Target, a DUF4390 domain-containing protein from Ignavibacteria: MDKNMLAVSIFPVEVNGSIKDPLESARELDIITDKSFYDLVDEFKIKLSVKNNLLRDVKIINDNCRMPVFILEKKIDEYWERVYLSDNFGIPVRSISQTEVVSGGSYDFEINIYSSEILDDDINGYYRLRFNLIDKESSKRLPEKYLYSNVFNIGGGL
Starting binder, a nanobody (a single-domain antibody): QVQLVESGGGLVQAGASLRLSCAASGSISEVLILSIGWYRQAPGKQRELVAAIRPKKRTPNYADSVKGRFTISRDRAKNMVYLQMNSLKPEDTAVYYCNFQILRGSTTENSWGQGTQVTVSS

Here is the predicted structure of the unmutated complex.
Amino acid sequence: MDKNMLAVSIFPVEVNGSIKDPLESARELDIITDKSFYDLVDEFKIKLSVKNNLLRDVKIINDNCRMPVFILEKKIDEYWERVYLSDNFGIPVRSISQTEVVSGGSYDFEINIYSSEILDDDINGYYRLRFNLIDKESSKRLPEKYLYSNVFNIGGGL
Amino acid sequence: QVQLVESGGGLVQAGASLRLSCAASGSISEVLILSIGWYRQAPGKQRELVAAIRPKKRTPNYADSVKGRFTISRDRAKNMVYLQMNSLKPEDTAVYYCNFQILRGSTTENSWGQGTQVTVSS
């Protein structure tokens, strides 16, 4: 667990200087997990925050239960391998719901992942989540770099 | 909706090598790949697994009769799957088929190519 801790560190930057950085932060969108490390359990509960610092409104594509659709990817050597699809991902549904995240806003939610459904017999490793996000005005998918969460680790304990 | 096209078969002498290729195309962007494999069917015999990559497992799986001689590999960028066949024997003579097993939503789909003939003469 010790080797890659730097890669999963999240910086809480606003400590004493409560300053709104109006320009640099407003040009980014971040999808951030509540932890950088999760213990191996039967059901993972991962809290996420989508922070929209872009100068435009975005939408998160949901399933028919108003939960964001996602893909879980595992780092295998130099590649990211798809190992889990959220319920209803990629199947036709009667309607698609969307969650708006206005410019400067944020949206918090929680996903559940069952370890028995992860397509890898060895669950330990480094993971990221991919979501489906669009620009509200154009309805075009956002650039690939904005669709991923931070990298996080799932450890085997012991 | 996944289309597979095999190539690289032919007639060779015992002891020779061949490399089979499988090009995958179609709707593969929103699925989980459960298995990628090569199967073969000799005249009058049942189709049998030769080699498989299963992402859930760490190492490829090989039929005992081909271990050490055949190698399955994958080029993710080109959506290609290969079977390197070394030290070919007459008993390797068969039609070789590429197979993808995918999960789309809750449905498992099997896609097969039309096959490529490998003939090994003594």

Numbering runs sequentially along each chain as shown, so it will not match the usual antibody schemes.

The site on the target combines a greasy surface with a charged rim. Strands supply Lys74, Ile76, Tyr79 and the run from Glu81 to Leu85; loops supply Phe89, Gly90 and the stretch from Ile118 to Asp122. Every structure and every binding outcome described here is computed, and none has been confirmed by experiment.

In the starting model, the first binding loop (CDR1) lies along the strands. The backbones of the binder's Ile28, Ser29 and Val31 hydrogen-bond to the target's Arg82, Leu32 packs against Arg82, Val83, Leu85 and Leu119, and Leu34 also rests on Leu119. The second loop (CDR2) is basic: Lys56 and Lys57 form salt bridges with the target's Asp121, and Arg58 with Asp120 and Asp122. From the framework, Arg74 and Arg76 pair with Glu81. This design is the first template; each candidate changes the current template, which is replaced only when a candidate is predicted to bind better.

The first candidate carries p.Leu32Tyr, p.Pro55Ala and p.Gly105Val. Predicted affinity class for the trio: severely compromised. The template stays. Leu32 is the greasy centre of CDR1, while Pro55 and Gly105 make only light contacts, with Glu81 and Leu119 and with Phe89 and Ile91. The model finds no reliable placement for the variant, so its new contacts are unknown. Tyrosine's extra bulk and polar hydroxyl may suit the Leu32 pocket poorly, but the three substitutions are not separated.

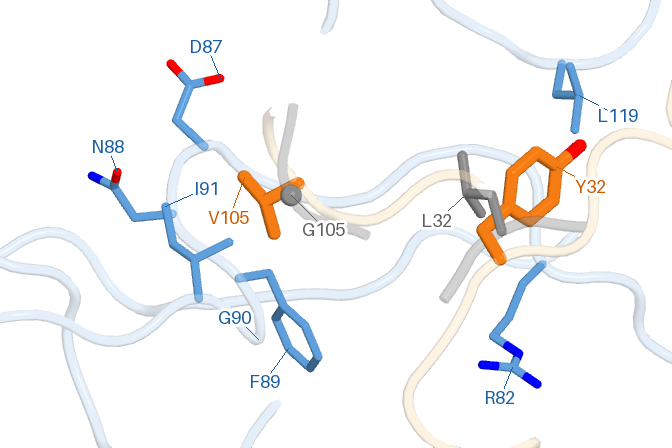
Close-up of p.Leu32Tyr and p.Gly105Val laid onto the earlier design's pose, with the old side chains gray, the new ones orange and target residues including Arg82, Phe89 and Leu119 blue. The close-ups each come from a single predicted structure, whose polar contacts are dashed; some don't hold up in repeat predictions, and the text doesn't count them.

Next come p.Arg58Ala in CDR2 and p.Gly105Met in CDR3. For this pair, predicted binding to the target is much lower, and the template is kept. Arg58 sits between the target's Asp120 and Asp122, which it pairs with, and Lys74, whose like charge is unfavorable. Alanine has no charge to offer the two aspartates, a plausible reason for the drop. The variant's pose is too uncertain to show what replaces those contacts, and Met105 may contribute.

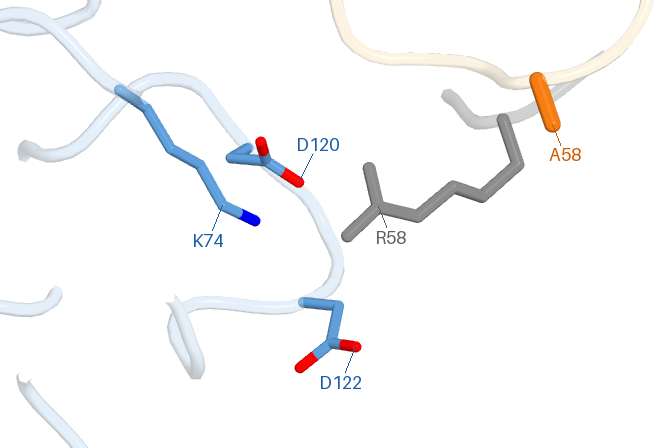
Close-up of p.Arg58Ala with the target's Lys74, Asp120 and Asp122.

Another candidate combines p.Glu30Asp, p.Val31Tyr and p.Pro55Ile. Carrying them, the binder is predicted to be about unchanged in binding relative to the template, which therefore stays. Glu30 had packed on the target's Phe89; the shorter Asp30 only grazes Arg82, Leu85 and Gly90. Tyr31 keeps the backbone hydrogen bond to Arg82, which does not depend on the side chain's identity. Ile55 packs on Glu81 and Leu119, where proline made slight contact. A loss at 30 may offset a gain at 55.

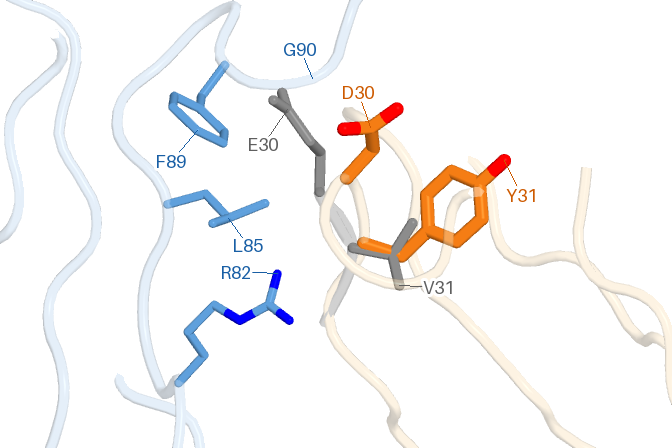
Close-up of p.Glu30Asp and p.Val31Tyr with the target's Arg82, Leu85, Phe89 and Gly90.

The following candidate has p.Ser29Trp and p.Lys56Tyr. Predicted affinity class: compromised. Neither substitution is carried forward. Ser29 contributes a backbone hydrogen bond to the target's Arg82. Lys56 does more, packing on Leu119, Asp120 and Asp121, sharing a backbone-to-backbone hydrogen bond with Asp121 and forming a salt bridge with it. Tyrosine can pack but has no positive charge for that aspartate, which may explain part of the loss. With no dependable pose, the share due to Trp29 stays open.

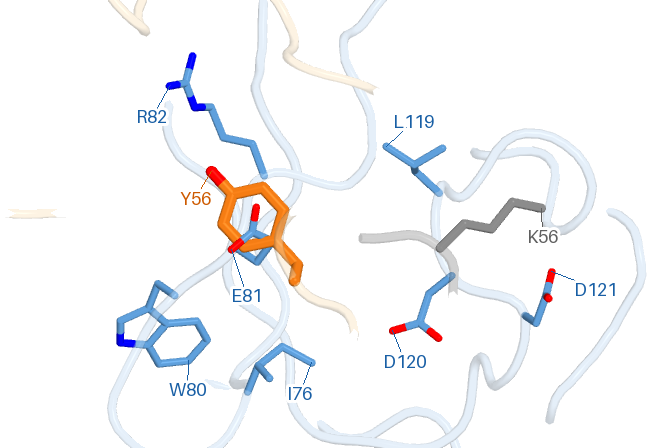
Close-up of p.Lys56Tyr laid onto the earlier design's pose, with target residues including Arg82, Leu119, Asp120 and Asp121.

Position 32 is varied again, with p.Leu32Ile alongside p.Pro55Asn. For this pair, predicted binding to the target is much lower, so the template remains. Isoleucine is as greasy as leucine and the same size, but branches differently, so a mismatch of shape against Arg82, Val83, Leu85 and Leu119 is possible. Asn55 also puts a polar group near the target's Leu119. The model gives no trustworthy pose with which to choose between these readings.

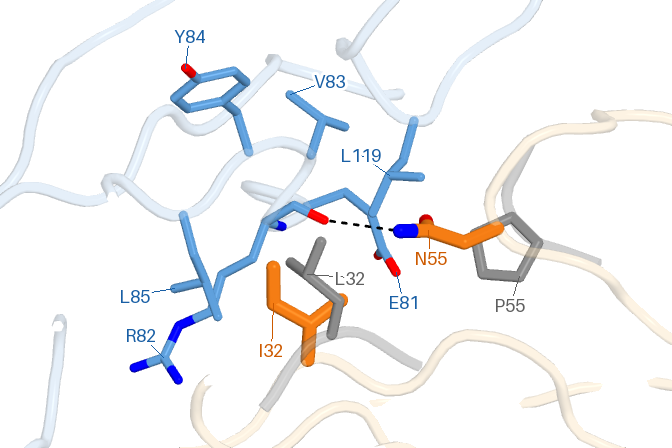
Close-up of p.Leu32Ile and p.Pro55Asn with target residues including Arg82, Val83, Leu85 and Leu119.

The next candidate returns to three earlier positions with p.Glu30Tyr, p.Val31Phe and p.Pro55Leu. Carrying them, the binder is predicted to be improved in binding relative to the template, and it becomes the new template. Tyr30 lightly touches the target's Leu85, Phe89 and Gly90, Phe31 keeps the backbone bond to Arg82, and Leu55 packs on Leu119. The pose also shifts: the side chains of Lys56 and Arg58 now hydrogen-bond to the backbones of Ile118 and Leu119, Arg76 packs on Glu81, and Arg58 moves away from Lys74. The added greasy surface may help, but the gain belongs to the set.

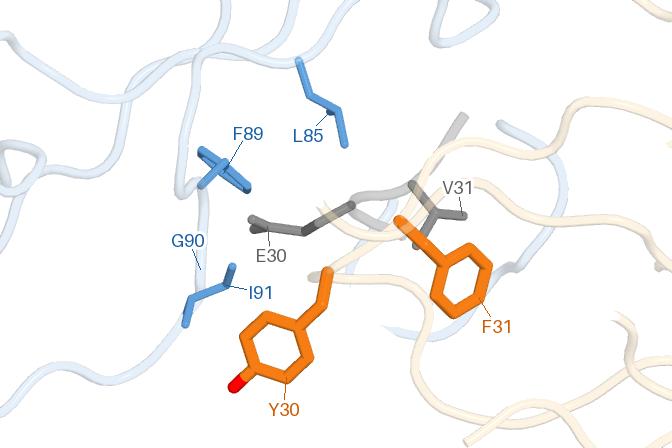
Close-up of p.Glu30Tyr and p.Val31Phe, with the old binder laid onto the new pose and the target's Leu85, Phe89, Gly90 and Ile91 shown.

On this template, a candidate introduces p.Leu34Glu and p.Ser35Gly. Predicted affinity class: compromised. The template is unchanged. Leu34 had packed on the target's Leu119; Glu34 scarcely meets it, as might be expected when a charged group replaces a greasy one. Position 35 has no steady target contact before or after. In the shifted pose, Ser29 regains a backbone hydrogen bond to Arg82, while Arg58 loses its bond to the backbone of Leu119.

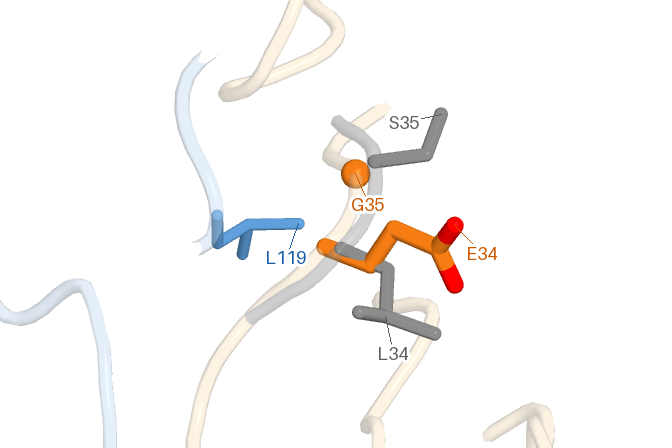
Close-up of p.Leu34Glu and p.Ser35Gly with the target's Leu119.

Two more CDR1 substitutions follow, p.Ser29Asp and p.Ile33Thr. For this pair, predicted binding to the target is much lower, and neither is kept. The contacts at stake are small: in the template, Ser29 brushes the target's Arg82 and Ile33 brushes Leu119. Those touches do not account for so large a fall, and the variant lacks a reliable pose that might reveal more.

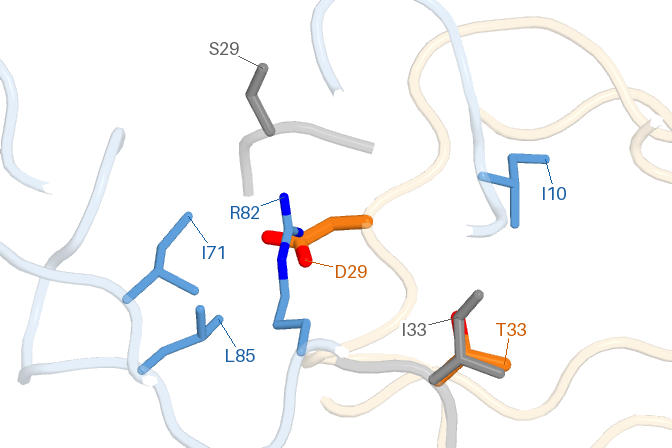
Close-up of p.Ser29Asp and p.Ile33Thr laid onto the earlier design's pose, with the target's Ile10, Ile71, Arg82 and Leu85.

Neighboring positions change together in p.Phe31Leu and p.Leu32Ile. Carrying both, the binder is predicted to be strongly impaired in binding relative to the template, which stays. Phe31 offers a backbone hydrogen bond to the target's Arg82, and Leu32 packs across Arg82, Val83, Leu85 and Leu119. Both replacements are still greasy, so lost hydrophobicity is not an obvious cause; side-chain shape may matter more. The pose is not dependable enough to say which position is responsible.

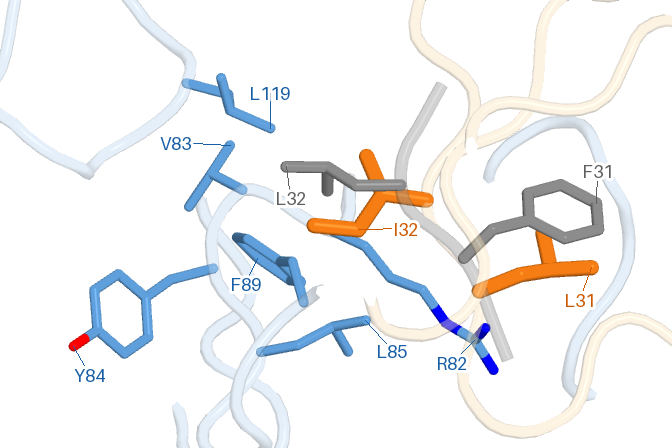
Close-up of p.Phe31Leu and p.Leu32Ile with target residues including Arg82, Val83, Phe89 and Leu119.

Glutamate comes back at position 34 in p.Leu34Glu, now with p.Ile36Met and p.Ser106Arg. Predicted affinity class: compromised. The template holds. This time Glu34 still packs on the target's Leu119, but the pose shifts and CDR2 suffers: Lys56 loses its salt bridge with Asp121 and its bond to the backbone of Ile118, and Arg58 its bond to the backbone of Leu119. Ser29 gains a backbone bond to Arg82. Losing the Lys56 charge pair is a likely contributor; positions 36 and 106 have no steady target contact.

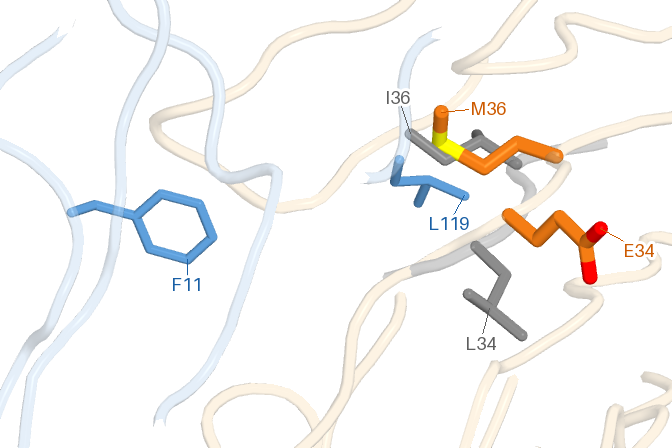
Close-up of p.Leu34Glu and p.Ile36Met with the target's Phe11 and Leu119.

Away from the contact surface, a candidate pairs p.Pro60Thr with p.Thr107Ile. For these, predicted binding to the target is about steady, and the template is retained. Neither position has a steady target contact in either version. The modelled pose nevertheless moves: Leu55 no longer packs on Leu119, and Lys56 loses its bond to the backbone of Ile118 and its packing on Asp121, while Arg58 gains a salt bridge with Asp122 but comes near Lys74. These changes may roughly cancel.

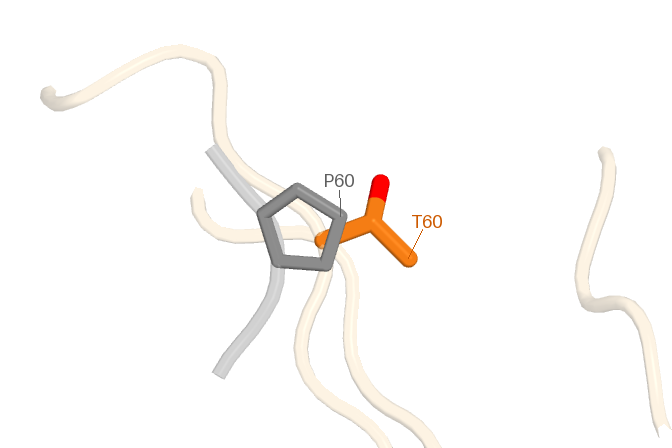
Close-up of p.Pro60Thr, with no target residue close enough to be drawn.

The next pair is p.Ser29Glu in CDR1 and p.Leu103Lys in CDR3. Carrying it, the binder is predicted to be improved in binding relative to the template, and both substitutions are carried forward. Ser29 had only brushed the target's Arg82; Glu29 forms a salt bridge with the target's Arg141, an attraction of opposite charges that may support the gain. Lys103, like Leu103, has no steady target contact, so its part is unresolved.

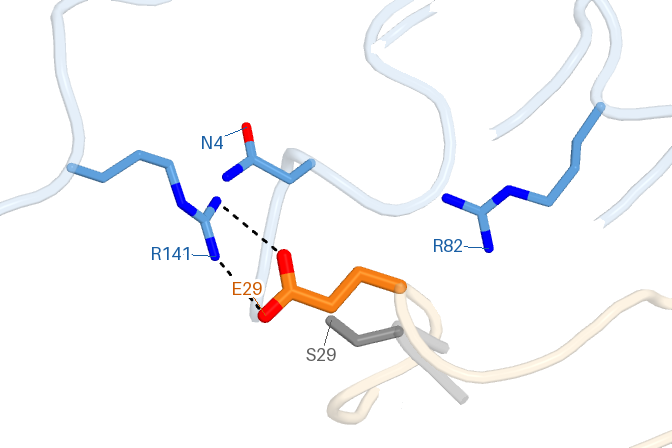
Close-up of p.Ser29Glu with the target's Asn4, Arg82 and Arg141.

Three positions move at once in p.Phe31Asp, p.Arg58Gly and p.Lys103Val. Predicted affinity class: severely compromised. None is adopted. In the template, Arg58 packs on the target's Ile76 and Asp120, forms salt bridges with Glu81 and Asp120, and bonds to the backbone of Leu119. Glycine has no side chain to do any of this, a probable contributor. Asp31 also replaces a large greasy group with a charge, and no confident pose is available to divide the effect.

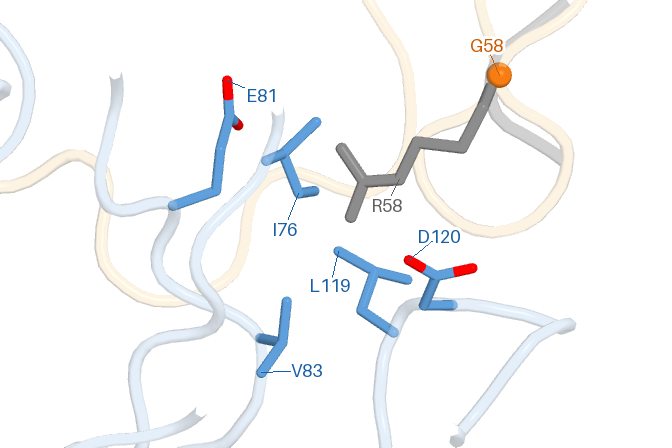
Close-up of p.Arg58Gly laid onto the earlier design's pose, with the target's Ile76, Glu81, Val83, Leu119 and Asp120.

Next, CDR2 receives p.Leu55Arg and p.Lys56Arg. For this pair, predicted binding to the target is much lower, leaving the template in place. Leu55 packs on the target's Leu119, and a charged arginine is a poor match for that greasy neighbor. Arg56 keeps the positive charge that Lys56 directs at Asp121, so lost charge cannot be the explanation there, though the bulkier group may fit less well. The variant's placement is unclear.

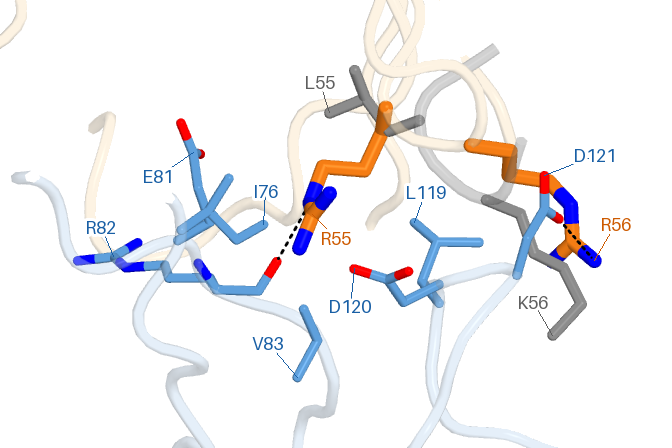
Close-up of p.Leu55Arg and p.Lys56Arg with target residues including Arg82, Leu119, Asp120 and Asp121.

A further candidate brings p.Gly26Lys together with p.Pro60Thr. Carrying them, the binder is predicted to be improved in binding relative to the template, and it takes over that role. Neither Lys26 nor Thr60 has a steady target contact. In the shifted pose, the salt bridge from Glu29 to Arg141, the packing of Leu55 on Leu119 and the bond from Lys56 to the backbone of Ile118 all disappear, and Arg58 again sits near Lys74. The listed contacts do not explain this gain.

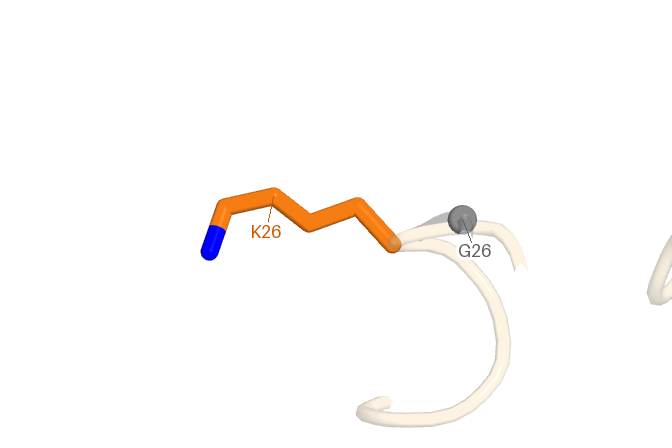
Close-up of p.Gly26Lys, with no target residue close enough to be drawn.

From there, p.Glu29Trp, p.Phe31His and p.Arg58Met are tried together. Predicted affinity class: severely compromised. The template stands. Glu29 now only skims the target's Arg82 and Phe89, and Phe31 supplies its backbone bond to Arg82. Arg58 packs on Ile76 and forms a salt bridge with Asp120, despite nearby Lys74. Methionine could still pack but cannot form that salt bridge, which may account for part of the fall. Without a firm pose, the other two substitutions cannot be cleared.

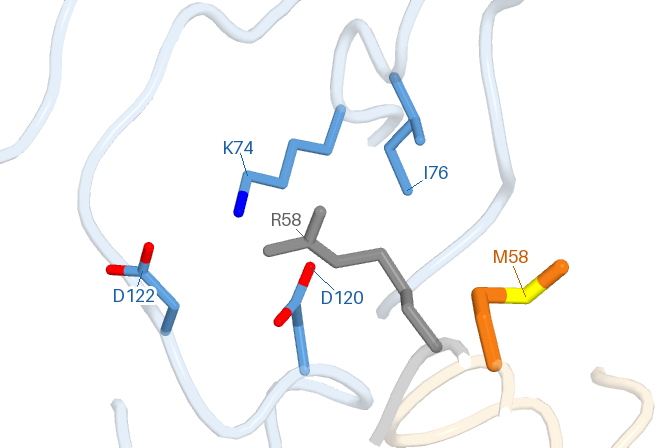
Close-up of p.Arg58Met with the target's Lys74, Ile76, Asp120 and Asp122.

The overall best is therefore the candidate that added Lys26 and Thr60. It also carries Glu29, Tyr30, Phe31, Leu55 and Lys103, and is predicted to bind far better than the starting design.

Final binder: QVQLVESGGGLVQAGASLRLSCAASKSIEYFLILSIGWYRQAPGKQRELVAAIRLKKRTTNYADSVKGRFTISRDRAKNMVYLQMNSLKPEDTAVYYCNFQIKRGSTTENSWGQGTQVTVSS

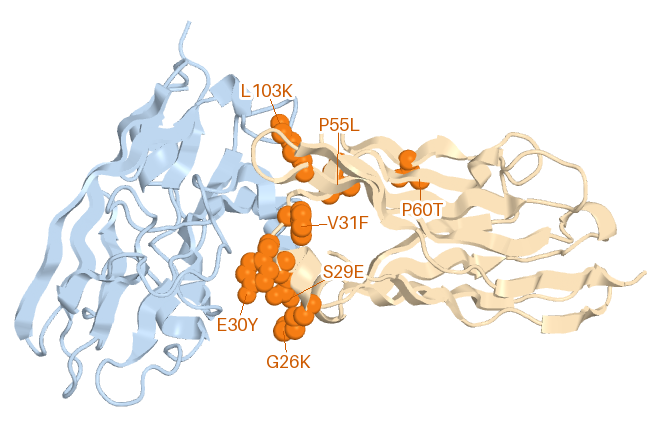
The whole final complex, with the target pale blue, the binder pale orange and the side chains that differ from the start shown as orange spheres.

What does this target want from a binder? The predictions favor a greasy CDR1 core beside a basic CDR2. Leucine at 32 covers the target's Arg82, Val83, Tyr84 and Leu85; tyrosine and isoleucine there appear only in much weaker candidates, always with other changes. Leucine at 34 suits Leu119, and both candidates with glutamate there are predicted to be worse. At 31, phenylalanine is in the best design and tyrosine appears in a neutral set, while leucine, aspartate and histidine appear only in poor ones. Tyrosine at 30 packs on Phe89 and Gly90 in the final model.

In CDR2, a lysine at 56 faces Asp121, and neither tyrosine nor arginine replaces it successfully in the sets tried. An arginine at 58 serves Asp120 and Ile76; alanine, glycine and methionine all accompany large predicted losses. At 55, leucine or isoleucine looks safer than alanine, asparagine or arginine. Lys57, facing Asp121, and Arg74 and Arg76, facing Glu81, are worth keeping, although no candidate tests them.

Position 29 calls for caution: glutamate is part of an improved set, but aspartate and tryptophan are not. The benefits that arrive with Lys26, Thr60 and Lys103 have no clear contact behind them. Overall, the predictions advise against putting charge over Leu119 or removing positive charge near Asp120 and Asp121. Because every candidate combines substitutions, these remain leanings about each position, not isolated effects.